# A minibinder against an Ig-like domain-containing protein

The target was an Ig-like domain-containing protein from Kibdelosporangium aridum.

Target sequence: MPLRATFVTTTAVVLAGMAWAAPARAAAATTDFEVCGQRGCVAHKTAGTITWGPRGSIVGTATDRGPGASNFKFTITTPSGRLIQTIPVTEGTKPVSITVADAMSVTVSVCNVPTSFPCVSETYTP

Starting binder sequence: MKQDVETDDDNYAAFDADGEKVEPDEDGTIFTLYAGETPVKYSLYKYDEDKKEYVFVFEVELTN

Co-folded model of the target and the binder:
């Protein structure tokens, strides 16, 4: 069996479970989010994980239950500019799946539809 | 089902997974993207003045 650098790397990852998994720099930094709207966490929320860096992502779910609807907004600031993705949900759960490079901040907002009260927002940075 | 991506200026271009351009609104800042029964991908690029080319910014995968 050839002893390859790939095997050594895998072994090092296991051995470094403490130090190698190791500094956050070896793995992309992540931030968990959970934002509930004005109707509360059962009625509407979005939750998931932001992965930062050059191959960053936002992955999670957006859920609305009961009468009315929700807009879930992801306002993303990058070195290239600012983007807002809006995910409307009337009833049920939709996935959140975004790939974005080098995001500097993500503001997650949960808004009622129609909007009669301020959205609930939370801003995350690396 | 449709979802909107709003941009901060009109220097963005959007494409579907087949490479077909998604036209923005009249102001060039809102892209209407359509979800499907299976995941559908869209990507956005912004023109970089220093490089004189479009660079990748953002990709979203949409499902009903």
């Amino acid at each position: 069996m050839p002893l390859r650098a790939t095997f050594v790397t895998t072994t090092a990852v296991v051995l470094a479970g403490m130090a190698w998994a190791a500094p956050a720099r070896a793995a992309a930094a992540t931030t968990d989010f959970e934002v509930c709207g004005q109707r509360g966490c059962v009625a509407h929320k979005t939750a998931g994980t932001i992965t930062w860096g050059p191959r960053g992502s936002i992955v999670g779910t957006a859920t609305d239950r009961g009468p009315g609807a929700s807009n879930f907004k992801f306002t993303i600031t990058t070195p290239s500019g600012r983007l807002i993705q809006t995910i409307p949900v009337t009833e049920g759960t939709k996935p959140v799946s975004i790939t974005v490079a080098d995001a500097m901040s993500v503001t997650v907002s949960v808004c009622n539809v129609p909007t009669s009260f301020p959205c609930v927002s939370e801003t995350y940075t690396p | 089902m449709k979802q909107d991506v709003e941009t901060d200026d009109d220097n963005y271009a959007a494409f579907d997974a087949d490479g077909e351009k998604v036209e923005p609104d009249e102001d060039g800042t809102i892209f209407t993207l359509y979800a499907g029964e299976t995941p559908v991908k869209y990507s956005l690029y912004k023109y970089d003045e220093d490089k004189k080319e479009y660079v990748f910014v953002f990709e979203v995968e949409l499902t009903n």

All structures and outcomes here are computed predictions, not measurements.

## Round 1: K2Y/T63K

With K2Y/T63K, the modelled interaction got stronger than in the starting design. In a binder loop, Thr63 had only grazed target Lys94 and Pro95, whereas Lys63 packed against Pro95. Tyr2, like Lys2, hardly reached target Pro88. Binder Val57 also picked up target Leu83, and Phe58 traded target Gln85 for Val100. Lysine's long stem may suit the proline ring, but the two changes were not separated. This variant became the template, the running best on which further changes were made.

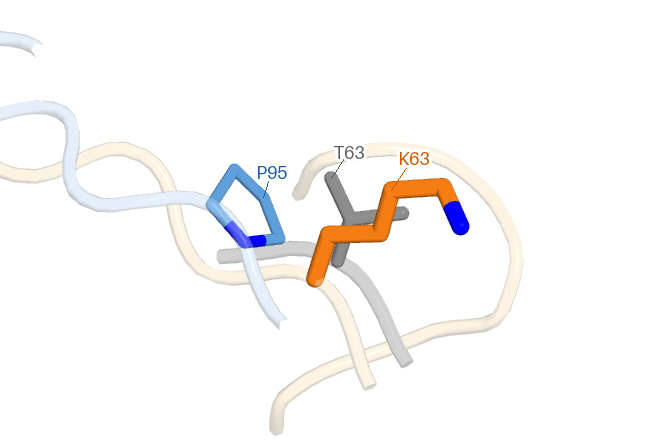
T63K beside target Pro95, with the old side chain in gray, the new one in orange and target residues in blue. Each close-up shows one of several predicted models, with close polar atoms joined by dashes; the text goes by what most predictions agree on, which may be fewer bonds.

## Round 2: M1G/E37D

M1G/E37D outperformed the template in silico. Neither position, in the binder's first strand and a loop respectively, had a steady target contact before or after. Elsewhere, binder Val60 gained packing on target Gln85, while Val57 lost target Leu83. These contacts did not clearly explain the gain. Both changes were carried into the template.

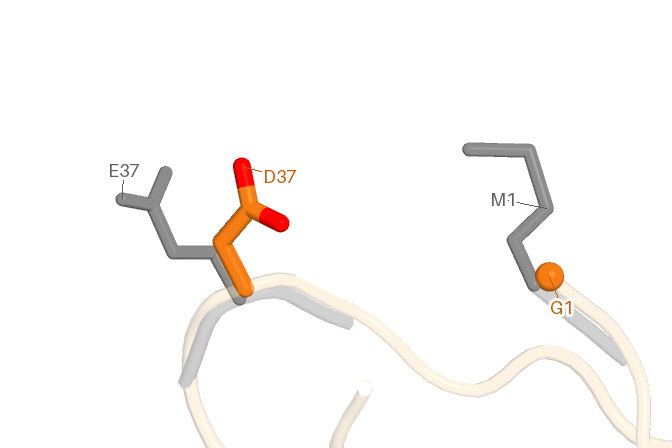
M1G/E37D, with no target residue near enough to be drawn.

## Round 3: E61M/L62I

E61M/L62I was predicted to be neutral. In the binder's fifth strand, Met61 kept the backbone hydrogen bond that Glu61 had made with target Ser97 and added packing on Pro95 and Ser97. Ile62 brushed target Gln85 as lightly as Leu62 had. The extra nonpolar contact brought no net benefit, and the template stayed as it was.

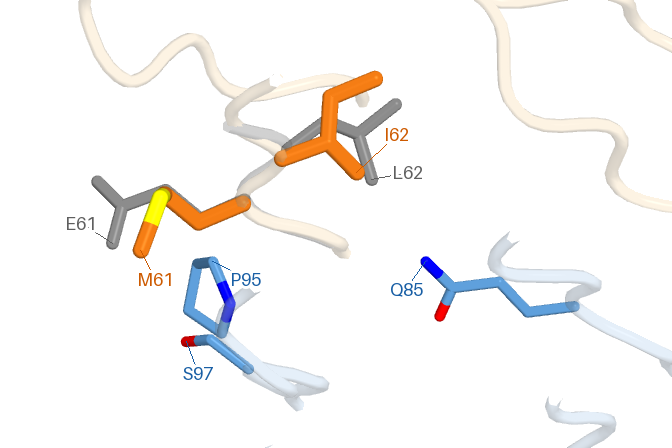
E61M/L62I with target Gln85, Pro95 and Ser97.

## Round 4: N64W

N64W underperformed in silico. Asn64, the binder's last residue, had scarcely met target Lys94. Tryptophan packed on both Lys94 and Pro88, and binder Gln3 also reached Pro88. Although an indole can lie well against proline and a lysine stem, these added contacts did not account for the result. Asn64 was retained.

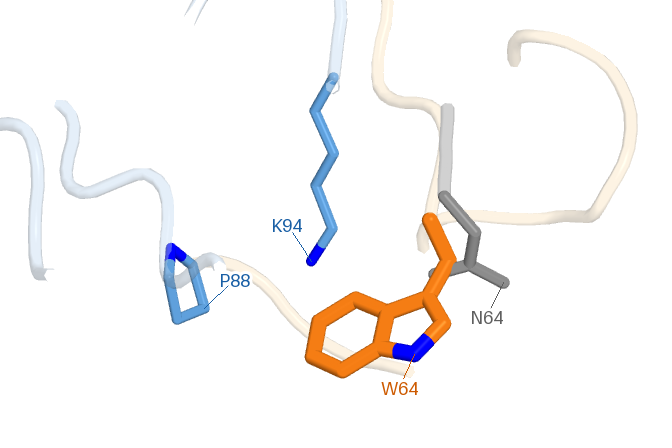
N64W with target Pro88 and Lys94.

## Round 5: E61S/L62Q

The modelled interaction became much weaker with E61S/L62Q. Ser61 preserved the backbone hydrogen bond to target Ser97, and the faint contact at binder position 62 moved from target Gln85 to Lys94. So small a shift explained little. Replacing leucine with a polar residue may have unsettled the binder's strand, though the shortening of Glu61 could also have mattered. Neither change was kept.

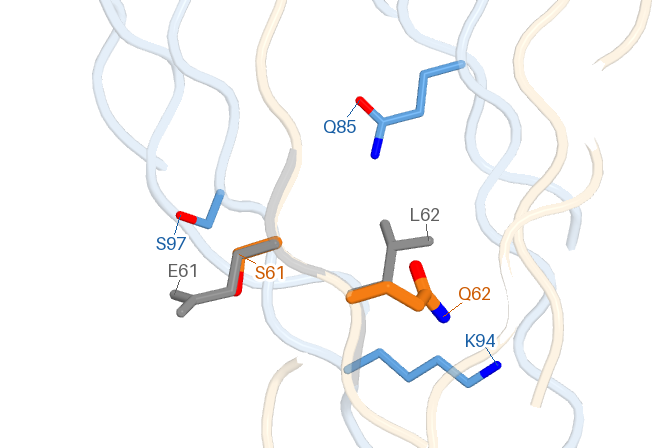
E61S/L62Q with target Gln85, Lys94 and Ser97.

## Round 6: D4T/N64L

D4T/N64L was predicted to be deleterious. In the binder's first strand, Thr4 made the same backbone hydrogen bond with target Thr86 as Asp4. Leu64 lost asparagine's slight touch on target Lys94. Binder Tyr12 gained a hydrogen bond to the backbone of target Ser80, and Phe58 regained Gln85. As in round 4, a hydrophobic terminal residue accompanied a decline, but D4T might have contributed here. The pair was dropped.

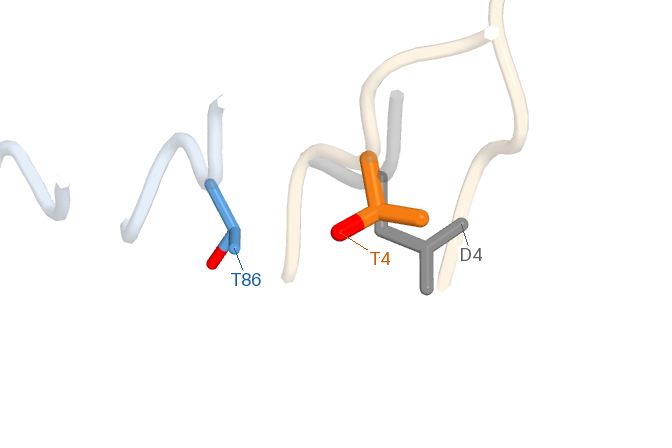
D4T with target Thr86.

## Round 7: Y12D/F56R

Y12D/F56R underperformed the template by a wide margin in silico. Tyr12, in the binder's second strand, had packed on target Leu83, and Asp12 made no steady contact. Arg56 lost the marginal contact of Phe56 with target Thr99. Binder Glu6 gained packing on target Ile84. A short, charged side chain was probably a poor replacement for the ring covering Leu83, although two aromatics were removed at once. Both original residues stayed.

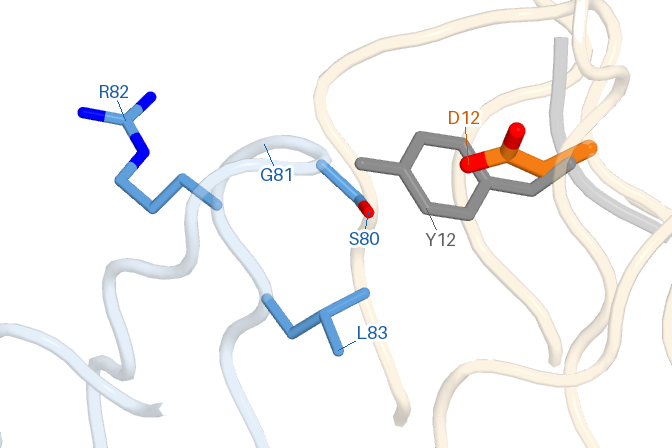
Y12D with target Ser80, Gly81, Arg82 and Leu83.

## Round 8: Q3F/E6L

Q3F/E6L was predicted to be strongly deleterious, and the binder could no longer be placed with confidence. In the template's first strand, Gln3 had hydrogen-bonded to target Gln85 and packed on Ile87, while Glu6 had paired through its backbone with target Ile84. Phenylalanine cannot supply glutamine's side-chain hydrogen bond, which offered one possible cause, but the effect of E6L was not isolated. The variant was discarded.

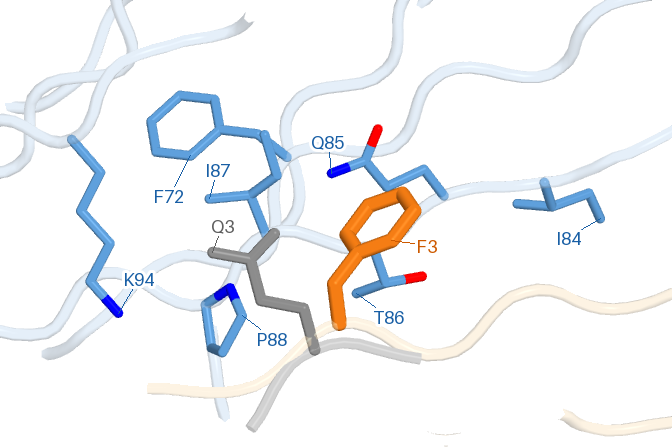
Q3F, laid onto the template's pose, with target Phe72, Ile84, Gln85, Thr86, Ile87, Pro88 and Lys94.

## Round 9: V60I

V60I made the modelled interaction much weaker. Val60, in the binder's fifth strand, had packed on target Gln85. Isoleucine kept that contact and also reached target Ile98, so no lost contact explained the drop. The site may have been fitted closely enough that even one more carbon disturbed the pairing of the neighboring strands. Val60 remained in the template.

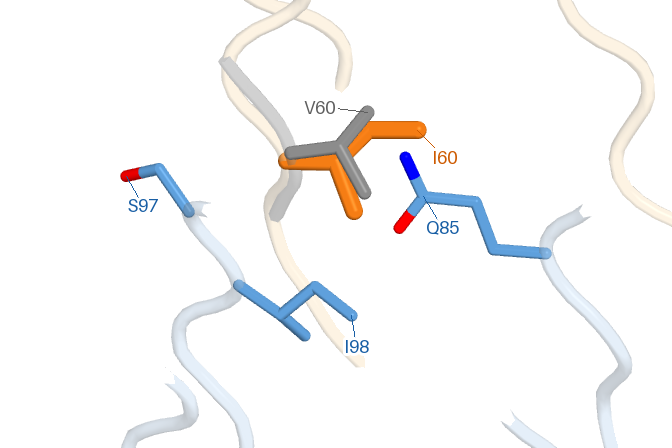
V60I with target Gln85, Ser97 and Ile98.

## Round 10: D4Y/K46R

D4Y/K46R performed about as well as the template in silico. Tyr4 kept the backbone hydrogen bond with target Thr86 and added packing on Thr86 and Pro88. In the binder's fourth strand, Lys46 had packed on target Ser80 and hydrogen-bonded to its backbone, but Arg46 only skimmed it. Binder Val57 also left Ser80, while it and Val5 gained target Leu83. Gains and losses may have cancelled, and neither change was adopted.

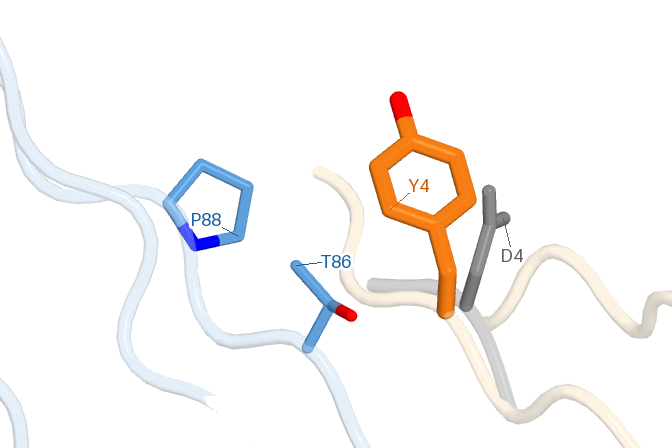
D4Y with target Thr86 and Pro88.

## Round 11: Y12I/K63F

Under Y12I/K63F, the modelled interaction weakened sharply. Ile12 lost tyrosine's packing on target Leu83, whereas Phe63 still lay against target Pro95. Binder Asp8 lost target Gly81, Gln3 gained Pro88, and Glu61 added a hydrogen bond to Ser97. Together with round 7, this suggested that position 12 needed tyrosine's reach and not merely a nonpolar group, though each test included a second change. The template was unchanged.

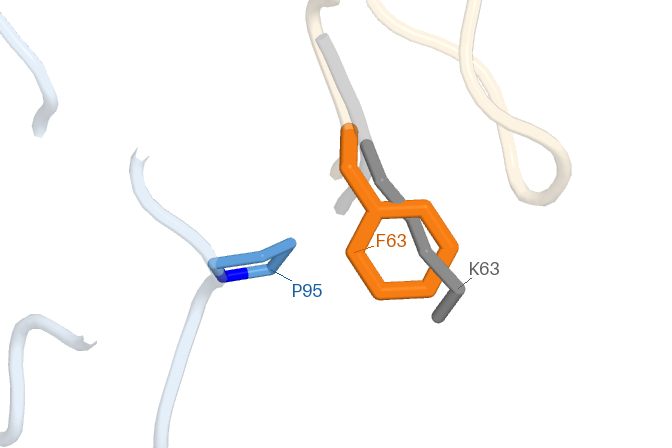
K63F with target Pro95.

## Round 12: V60N/L62Y

V60N/L62Y fell far short of the template in silico. Asn60 replaced valine's packing on target Gln85 with a hydrogen bond and packed on Ile98. Tyr62 hydrogen-bonded to target Lys94, where leucine had just grazed Gln85. Binder Tyr42 and the backbone of Asp4 also bonded to Gln85, and Leu44 reached target Leu83, but Phe58 lost Val100. The new polar bonds may not have repaid the cost of burying polar groups and giving up strand-favoring valine. The pair was set aside.

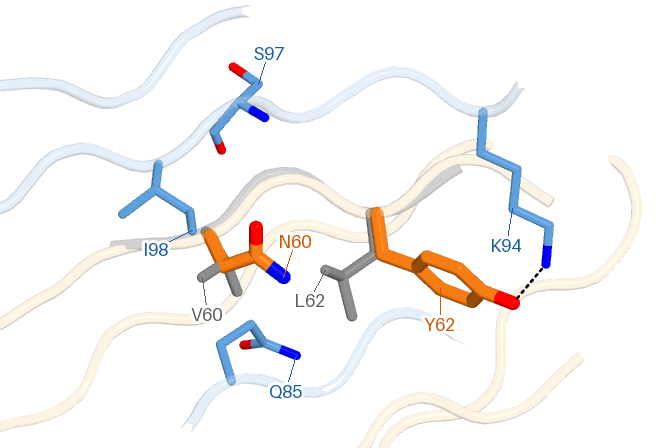
V60N/L62Y with target Gln85, Lys94, Ser97 and Ile98.

## Round 13: D8W

D8W was predicted to be highly deleterious, leaving no reliable model of the complex. Asp8, in the loop after the binder's first strand, had packed on target Gly81 and Arg82 and hydrogen-bonded to the Arg82 backbone through both its own backbone and its side chain. Tryptophan could not reproduce the carboxylate's bond and may also have been too bulky for the loop. Asp8 was kept.

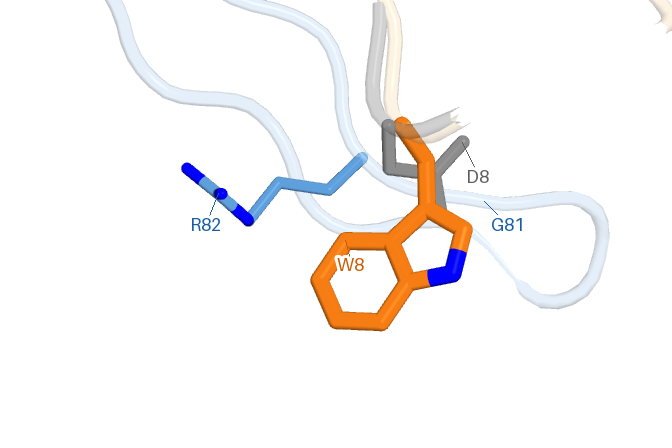
D8W, laid onto the template's pose, with target Gly81 and Arg82.

## Round 14: K63V

The modelled interaction got weaker with K63V. Valine still packed on target Pro95, but binder Phe58 lost target Val100. Since lysine, phenylalanine and valine all touched Pro95, that contact alone did not distinguish them. Lysine's flexibility or charge may have suited this loop better. This single change supported Lys63, which stayed in the template.

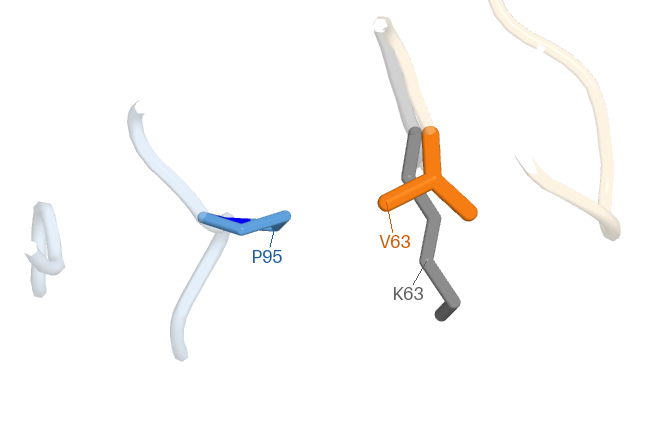
K63V with target Pro95.

## Round 15: D8A/E59T

D8A/E59T underperformed severely in silico and gave no trustworthy binding pose. Alanine removed the carboxylate with which Asp8 had bonded to the backbone of target Arg82. Glu59 had paired with target Thr99 through its backbone, which threonine could in principle also do. Given round 13, the loss of Asp8 was the likelier cause, although E59T could not be excluded. Neither change went forward.

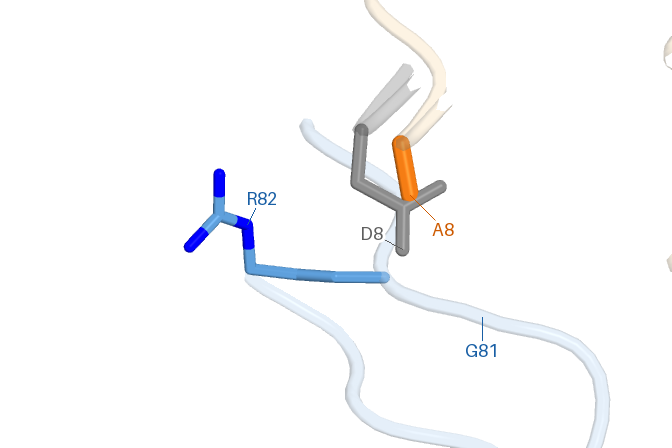
D8A with target Gly81 and Arg82.

## Round 16: D8M

D8M was predicted to be deleterious. Met8 preserved the backbone pairing and packing with target Arg82, but lost the side-chain hydrogen bond and the contact with Gly81. Binder Tyr12 gained a hydrogen bond to the backbone of target Ser80. Methionine's flexible chain may have held the pose better than tryptophan or alanine, yet every replacement lacked aspartate's carboxylate and every such variant fared worse. Asp8 stayed.

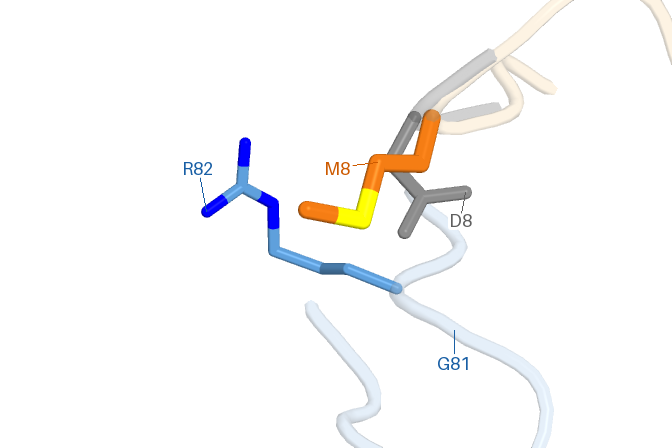
D8M with target Gly81 and Arg82.

## Round 17: F56W/E59N

F56W/E59N weakened the modelled interaction. Where Phe56 had only brushed target Thr99, Trp56 packed on Thr99, Val100 and Ala101. Asn59 maintained the backbone hydrogen bond with Thr99, but binder Val60 lost target Gln85. The larger ring may have shifted the binder's fifth strand, or asparagine may have suited a strand less well than glutamate. The template kept both original residues.

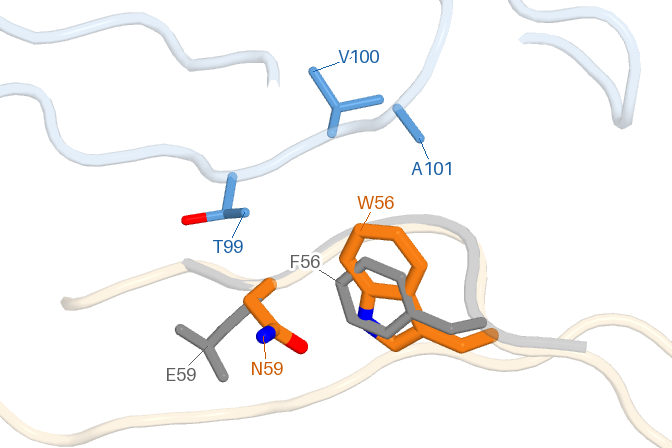
F56W/E59N with target Thr99, Val100 and Ala101.

## Round 18: F58M

F58M was predicted to be beneficial. Phe58 had packed on a hydrophobic patch of target Ile76, Leu83, Ile98 and Val100, and methionine kept all but Ile76. Neighboring binder Val57 regained target Leu83 and formed a new backbone hydrogen bond with Ala101. The slimmer, flexible side chain probably let the fifth strand settle closer and extend its pairing with the target. F58M joined the template.

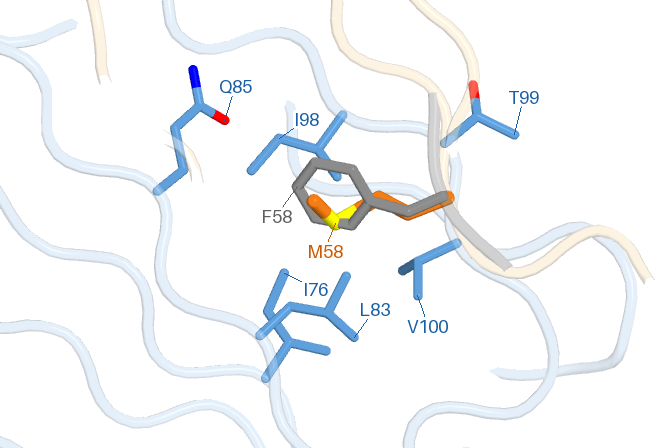
F58M with target Ile76, Leu83, Gln85, Ile98, Thr99 and Val100.

## The final design

The best design came from round 18 and carried M1G/K2Y/E37D/F58M/T63K. It far outperformed the starting design in silico, and its interface was predicted with confidence.

Final binder sequence: GYQDVETDDDNYAAFDADGEKVEPDEDGTIFTLYAGDTPVKYSLYKYDEDKKEYVFVMEVELKN

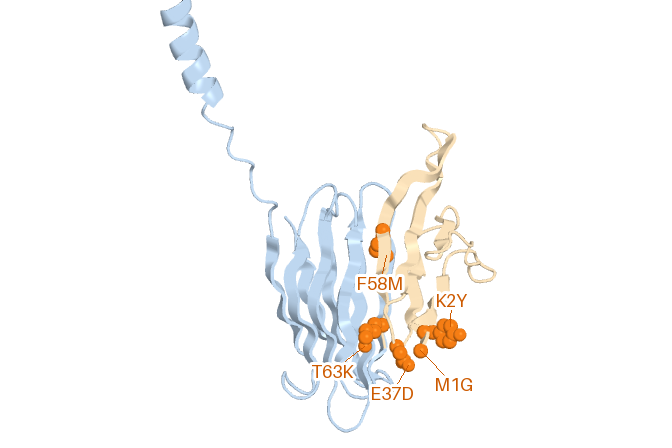
The whole final complex, with the target in pale blue, the binder in pale orange and side chains that differ from the start as orange spheres.

## What this target wants from a binder

The predictions favored a binder that paired with two target strands through its backbone. Binder Asp4, Glu6 and Asp8 bonded to target Thr86, Ile84 and Arg82, while binder Val57, Glu59 and Glu61 bonded to target Ala101, Thr99 and Ser97. The bonds at positions 4, 59 and 61 survived several substitutions, but preserving them did not guarantee a good outcome.

Single changes gave the clearest side-chain preferences. The models favored aspartate at binder position 8 for its bond to the target Arg82 backbone, a flexible hydrophobic methionine at 58 against target Leu83, Ile98 and Val100, and a compact valine at 60 against target Gln85. Lysine was preferred to valine at 63, beside target Pro95. Paired changes pointed less firmly to Tyr12 over target Leu83, Gln3 as a polar partner for target Gln85, and an aliphatic residue at 62.

The predictions argued against replacing binder Asp8, enlarging Val60, shortening Tyr12 or putting a large hydrophobic residue at position 64. Extra contacts at positions 56, 60, 61 and 64 came with no improvement, so the models appeared to favor side chains that let the paired strands fit closely over those that simply touched more of the target.